User: What is the target, and where does the binder sit on it?

Model: It is an EF-hand domain-containing protein from bdelloid rotifers, possibly just one domain of it. The site is a broad, largely hydrophobic surface made of several helices and their connecting loops. The binder, an 86-residue minibinder, lays two helices across it.

User: Here are the starting sequences.

Target: MSSANEAANALPSNFDMNGLSKALSNPIQAFSMLDKNGDGRVTKEDLQSLLEQFGINGMAAKILSKYIFKQLDANGNGTIEPSDLVNAKGILSSLFKMKQGGGGF

Binder: SNAEENLSPAELARRIRNYRIYLNMLRRLLRMYRRMTIRAMRRGDMREAAIYYFLFRATEIFARLLEEVIRVLEERKRRKEAAEAQ

The predicted pose of the binder on its target:
Amino acid sequence: MSSANEAANALPSNFDMNGLSKALSNPIQAFSMLDKNGDGRVTKEDLQSLLEQFGINGMAAKILSKYIFKQLDANGNGTIEPSDLVNAKGILSSLFKMKQGGGGF
Amino acid sequence: SNAEENLSPAELARRIRNYRIYLNMLRRLLRMYRRMTIRAMRRGDMREAAIYYFLFRATEIFARLLEEVIRVLEERKRRKEAAEAQ
């Protein structure tokens, strides 16, 4: 069963837009929730809590956090260190994916 | 689940529309986290940059999943419309 079919069956009929609106108005909120220990480590539970602050109900937030961590957990230990996702080449490629011949500045 | 399969075409259409609205806001969030990452990199604050980059990637993955969910729901809607025409 594909992840999209599983999500289609589990996600709510709508999402509370107020949380997302707040996230757009105040990016420090999301940053602070993930950087509260100052060690740069993010757990699945941290992401689940953040998604709930964005107005996503607890069931959907749990499903989404598991899915996102599966995609990003390079170490396989249930914890992502944001530094593991950051390198000069990867950041440049991802941030400048507008495809201007390799993401020049 | 069975509850999702019992939705009428009209109910599926409403859900698809709501998800598209949410997806548009996720795309705005993507652009914001991209900017915050670049700002942190320019300041040399690589820990801050890494946190915003994680947020950018998490939002991107969520948006991609939601796009796929919308396609699934559109296909279910088409199937139900075809079945009702018979």

How are mutants judged?

Model: Each is compared with the incumbent, the best design so far. Every structure and every verdict on binding comes from computation, with no measurements behind it.

User: What does R76S do in the binder's second helix?

Model: Computed binding goes down sharply. R76 hydrogen-bonds to target N5 and N9, and with serine the binder cannot be placed reliably. Serine is probably too short to reach those amides and secure this end of the helix.

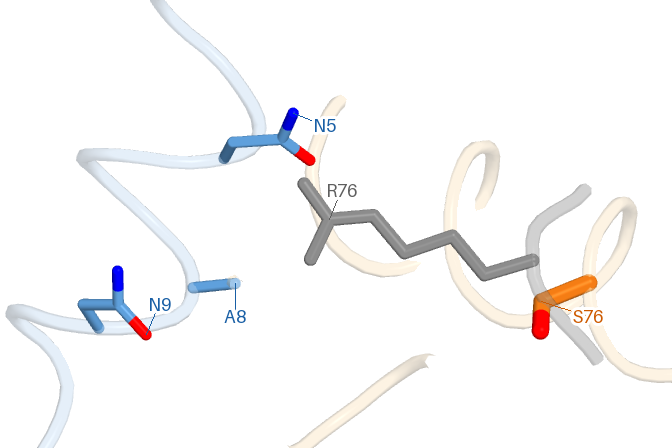
R76S near target N5, A8 and N9, with the old side chain gray, the new one orange and target residues blue. These views use one predicted model apiece and draw its polar contacts as dashes; a bond that most other predictions lack is treated as absent in the text.

User: And L66K, on the same helix?

Model: It ranks far lower. L66 rests against target F15, whereas the lysine mutant has no dependable binding geometry. A charge is likely costly beside that aromatic ring.

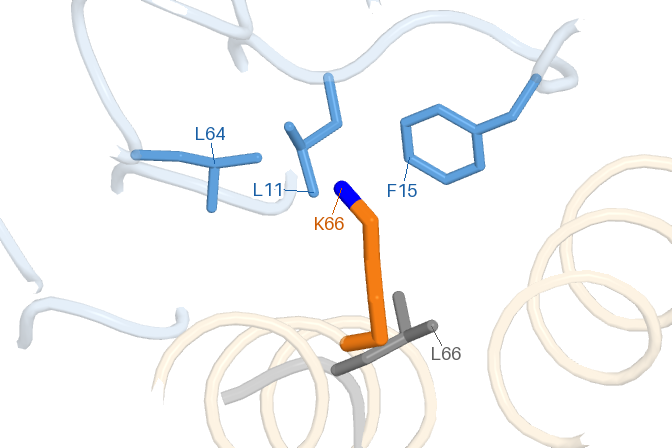
L66K laid onto the incumbent's pose, with target L11, F15 and L64.

User: What about R47Y, early in the second helix?

Model: The ranking hardly moves, so the incumbent stays. R47 forms a salt bridge with target D35, while tyrosine finds no lasting partner. The bridge appears dispensable, although contacts also rearrange along the first helix.

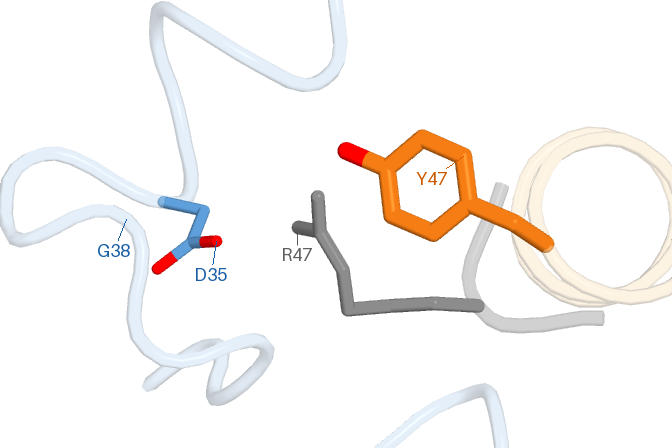
R47Y beside target D35 and G38.

User: How does L26R fare in the first helix?

Model: It underperforms badly in silico. L26 makes a nonpolar contact with target L20, and arginine leaves the complex without a trustworthy pose. That hydrophobic surface presumably offers little to compensate a charge.

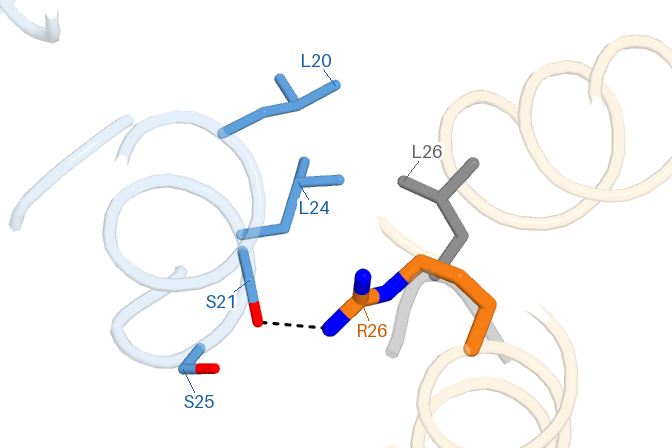
L26R with target L20, S21, L24 and S25.

User: Back on the second helix, what happens with F54E?

Model: The modelled interface deteriorates severely. Binder F54 sits in a pocket lined by target L34, V42, L47, L72, I80, P82 and L85. With glutamate, no convincing complex emerges, plausibly because it both removes the ring and brings a carboxylate into an oily cavity.

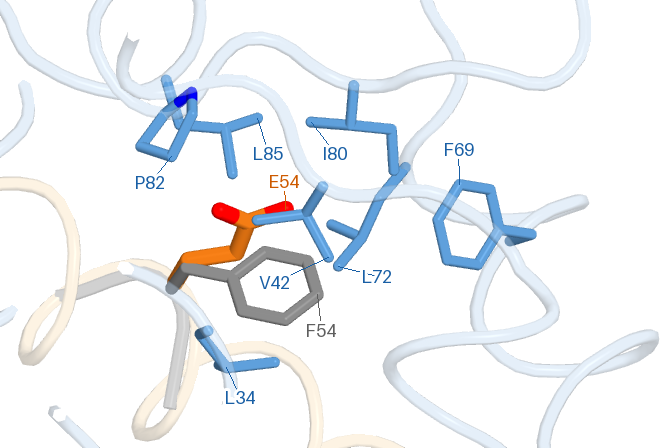
F54E laid onto the incumbent's pose, among target L34, V42, F69, L72, I80, P82 and L85.

User: And nearby Y52R?

Model: It is computed to be strongly unfavorable. Y52 lies against target F31, but arginine keeps no consistent contact, and binder E48 and L55 lose their contacts with target F31 and A30. The ring may help seat this whole stretch.

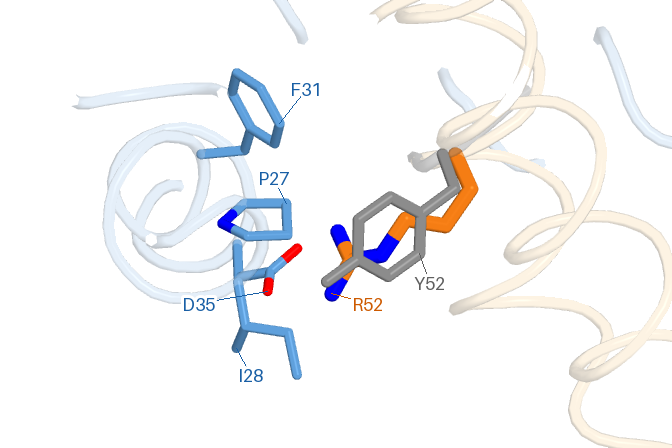
Y52R with target P27, I28, F31 and D35.

User: What does L65F do, further along that helix?

Model: Computed binding is essentially unchanged, and the mutation is not kept. Leucine touches target A7 and Y67, and phenylalanine adds S3, I63 and L64. There seems to be room for a larger hydrophobe, but no reward for it.

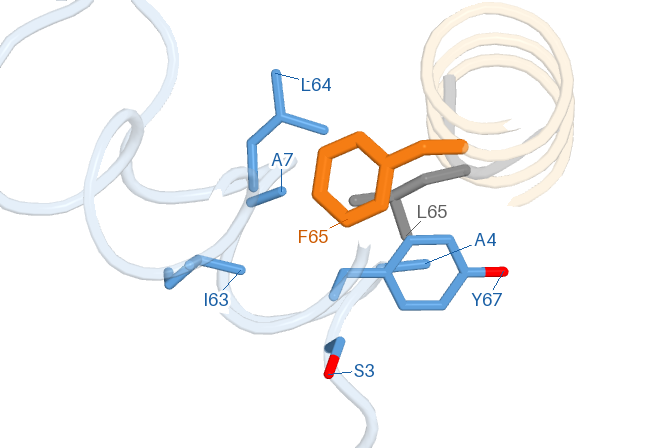
L65F among target S3, A4, A7, I63, L64 and Y67.

User: What about L66A?

Model: This mutant ranks lower. Alanine gives up leucine's contact with target F15 and only grazes L11. Together with the steeper fall for lysine, that suggests the position needs both nonpolar character and reach.

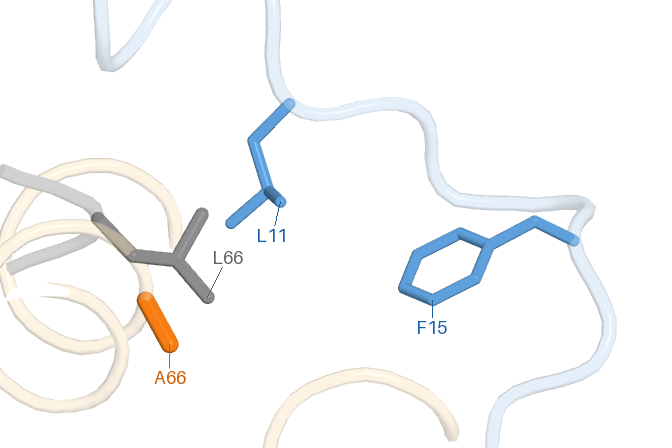
L66A near target L11 and F15.

User: How does Y22D fare in the first helix?

Model: The modelled interface deteriorates. Tyrosine covers target F15, M17 and L20, while aspartate retains only M17. The binder shifts, and its Y19 loses a hydrogen bond to the backbone of target P12. A short, charged side chain is probably a poor cover for this greasy patch.

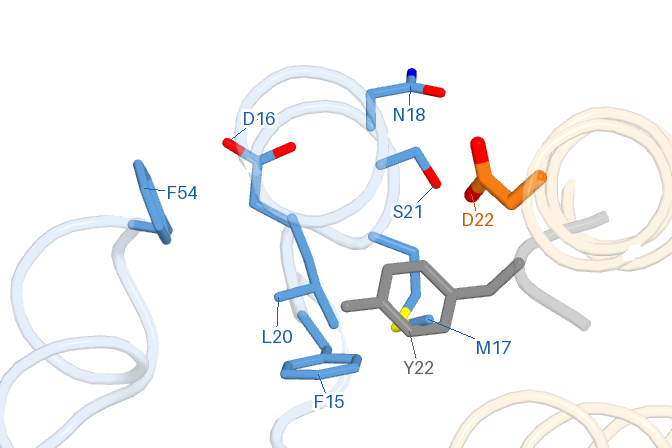
Y22D with target F15, D16, M17, N18, L20, S21 and F54.

User: And L65H?

Model: Computed binding drops steeply. Where leucine meets target A7 and Y67, histidine leaves the binder's placement uncertain. Since phenylalanine is tolerated, polarity is a likelier cause than ring size.

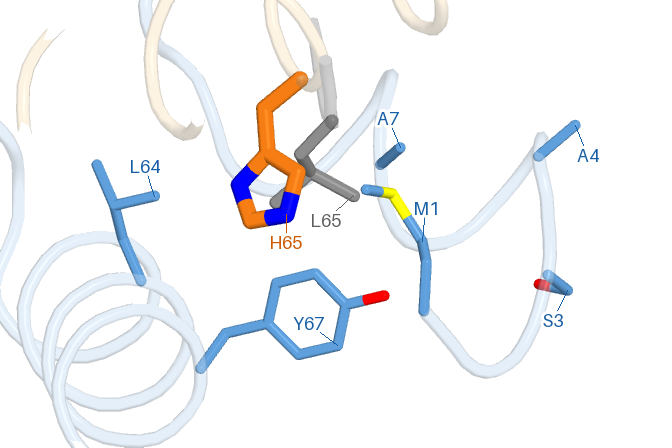
L65H with target M1, S3, A4, A7, L64 and Y67.

User: What does Y19F do in the first helix?

Model: It ranks about level with the incumbent, which remains in place. Tyrosine touches target P12 and F15 and hydrogen-bonds to the P12 backbone. Phenylalanine lacks the hydroxyl and settles against target L11, P12 and S13, while binder Y22 gains a bond to the S13 backbone. These contacts may offset the loss in this design.

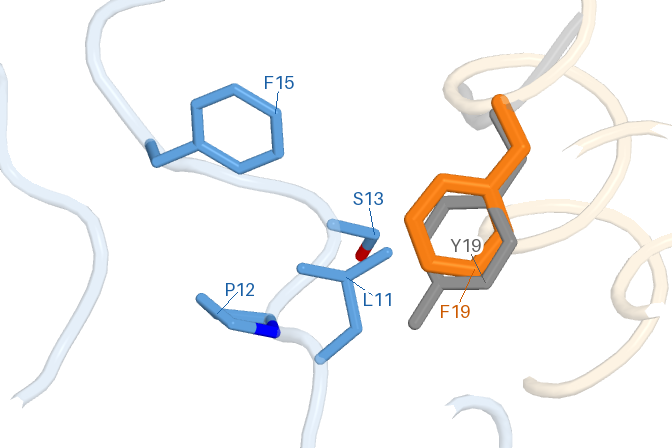
Y19F beside target L11, P12, S13 and F15.

User: What about L55Y, in the second helix?

Model: It underperforms in silico. Leucine touches target A30 and L34. Tyrosine keeps both, adds F31 and L50, and hydrogen-bonds to the backbone of A30 and F31. Those gains do not explain the result, though accommodating the ring could strain the fit.

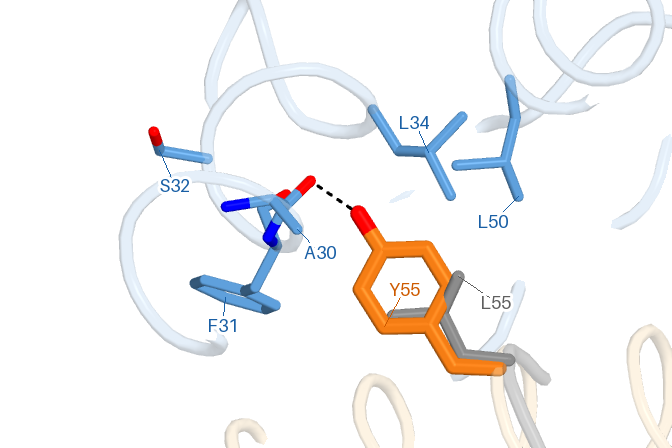
L55Y among target A30, F31, S32, L34 and L50.

User: And A58D, midway along that helix?

Model: It ranks much lower. A58 just brushes target I68, and the aspartate mutant has no well-defined pose. Added bulk and charge probably both sit badly so near a hydrophobic face.

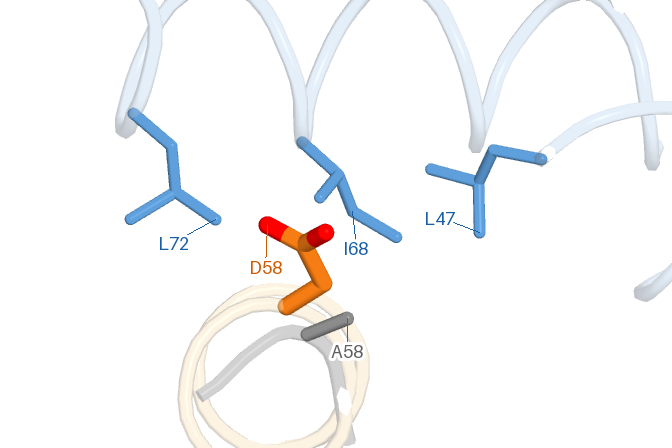
A58D laid onto the incumbent's pose, with target L47, I68 and L72.

User: What about A58G?

Model: The modelled interface improves, and this mutant becomes the incumbent. Glycine lightly touches target L72 as well as I68. In the first helix, binder Y22 gains a hydrogen bond to the target F15 backbone and L26 meets target M17, while Y19 trades packing on P12 and F15 for L11. Glycine usually destabilizes helices, but removing the methyl may let this one settle closer. The contacts alone do not establish that.

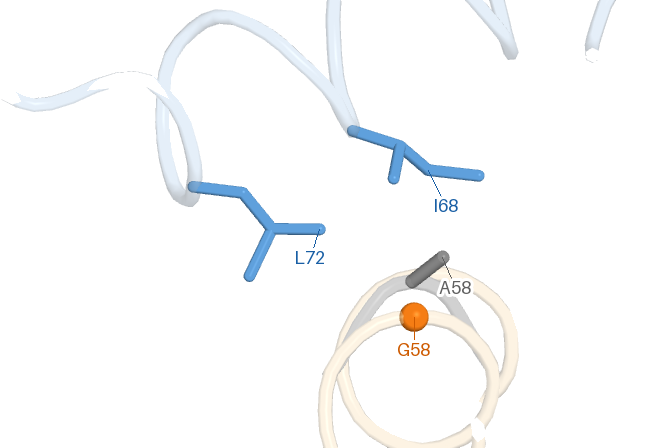
A58G next to target I68 and L72.

User: With G58 in place, how does L55F fare?

Model: Computed binding goes down. In this incumbent, leucine touches target P27, and phenylalanine extends to L24, A30, F31 and L34 too. However, neighboring binder F54 loses target L72 and L85 while gaining L34. Both aromatics at position 55 rank below leucine, suggesting that bulk here disturbs the surrounding fit.

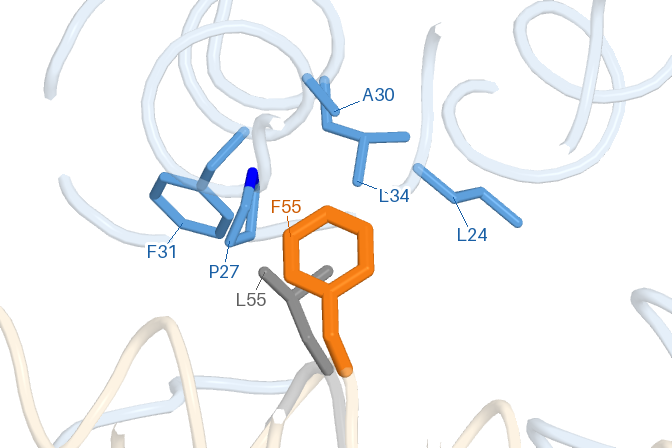
L55F among target L24, P27, A30, F31 and L34.

User: And L26K?

Model: The mutation is computed to be highly unfavorable. L26 now lies against target M17, and lysine yields no reliable arrangement of the two proteins. As with arginine, a positive charge seems ill suited to this nonpolar contact.

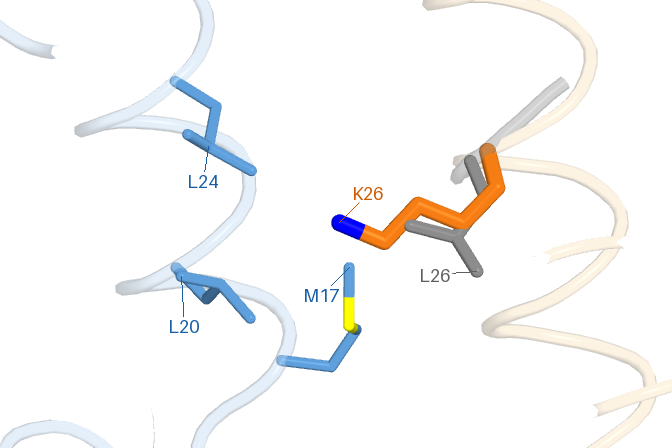
L26K laid onto the incumbent's pose, with target M17, L20 and L24.

User: What does I61A do in the second helix?

Model: It outperforms the incumbent in silico and replaces it, carrying G58 along. Isoleucine touches target Y67, I68, Q71 and L72, and alanine keeps all but L72. Binder R57 gains a hydrogen bond to the backbone of target Q71, and binder Y53 gains one to target S94. Trimming the branched side chain plausibly lets these neighbors approach.

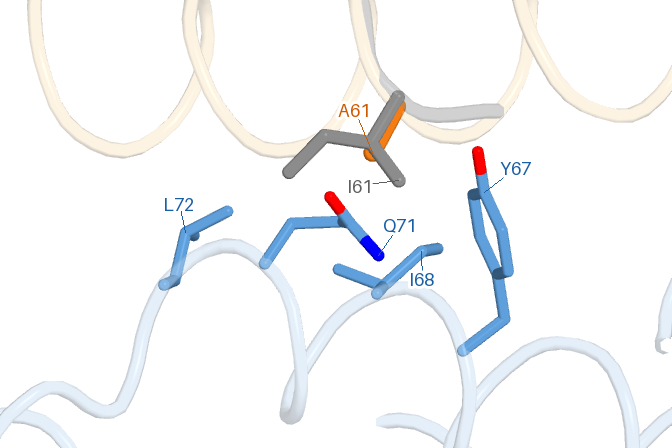
I61A against target Y67, I68, Q71 and L72.

User: What happens with Y19F on this background?

Model: Here it ranks lower. Phenylalanine again swaps the hydrogen bond to target P12 for contacts with L11, P12 and S13. Binder Y22 again bonds to the target S13 backbone, but now at the expense of its bond to F15. That extra loss may be why a previously neutral mutation carries a cost.

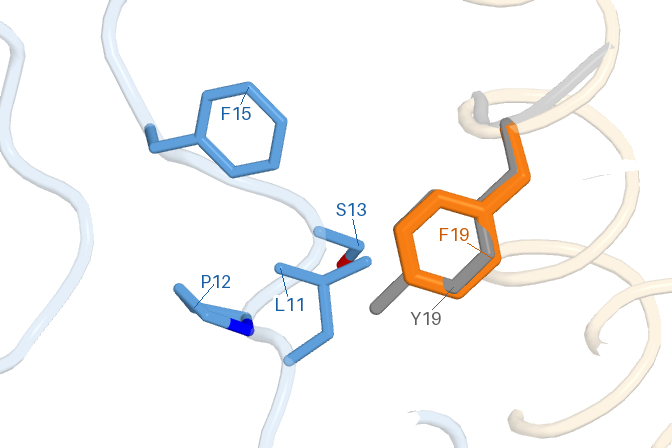
Y19F on the A58G/I61A design, with target L11, P12, S13 and F15.

User: And E4Q, in the binder's N-terminal loop?

Model: Computed binding holds roughly steady, so the incumbent is retained. Glutamate only skims target N9, whereas glutamine rests against it and hydrogen-bonds to its backbone. Binder R76 meanwhile loses its bond to target N5, so the changes may cancel.

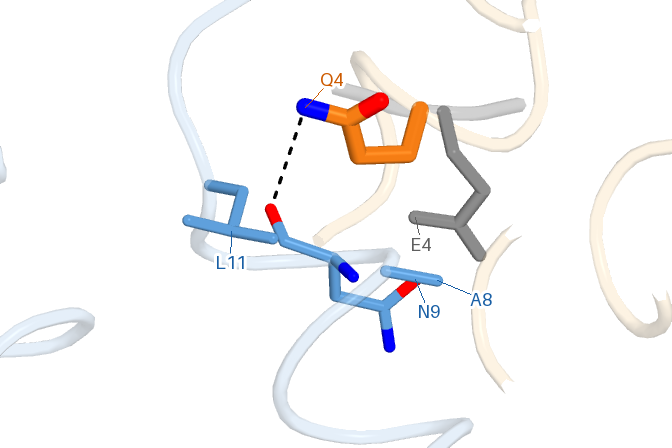
E4Q near target A8, N9 and L11.

User: Which design comes out best overall?

Model: A58G/I61A, which ranks far above the starting design and has a confidently predicted interface.

Final binder: SNAEENLSPAELARRIRNYRIYLNMLRRLLRMYRRMTIRAMRRGDMREAAIYYFLFRGTEAFARLLEEVIRVLEERKRRKEAAEAQ

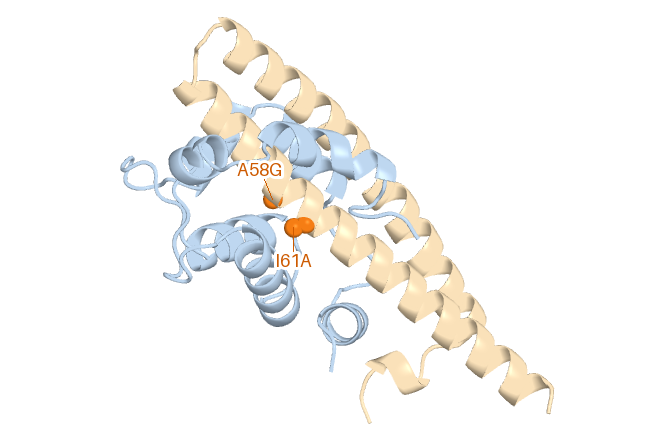
The final complex, with the target pale blue, the binder pale orange and the side chains that differ from the start as orange spheres.

User: So what does this target want from a binder?

Model: The predictions favor hydrophobic anchors with small residues between them. On the binder's second helix, F54 fills the pocket around target V42, I80, P82 and L85, and aromatic Y52 lies against target P27 and I28 in the final design. Position 65 accepts leucine or phenylalanine, and position 66 prefers leucine to alanine or lysine. Facing target I68, glycine at 58 and alanine at 61 do better than the larger originals.

On the first helix, the predictions favor Y22 and L26 over the patch around target F15 and M17. They also favor polar groups that reach specific partners: the Y19 hydroxyl to the target P12 backbone, once 58 and 61 are small, and R76 to target N5 and N9. Binder positions 4 and 47 look more permissive.

The changes computed to be unfavorable, and so worth avoiding, are charges at binder positions 22, 26, 52, 54, 58 and 66, histidine at 65, serine at 76, and phenylalanine or tyrosine at 55, even though those rings touch more of the target.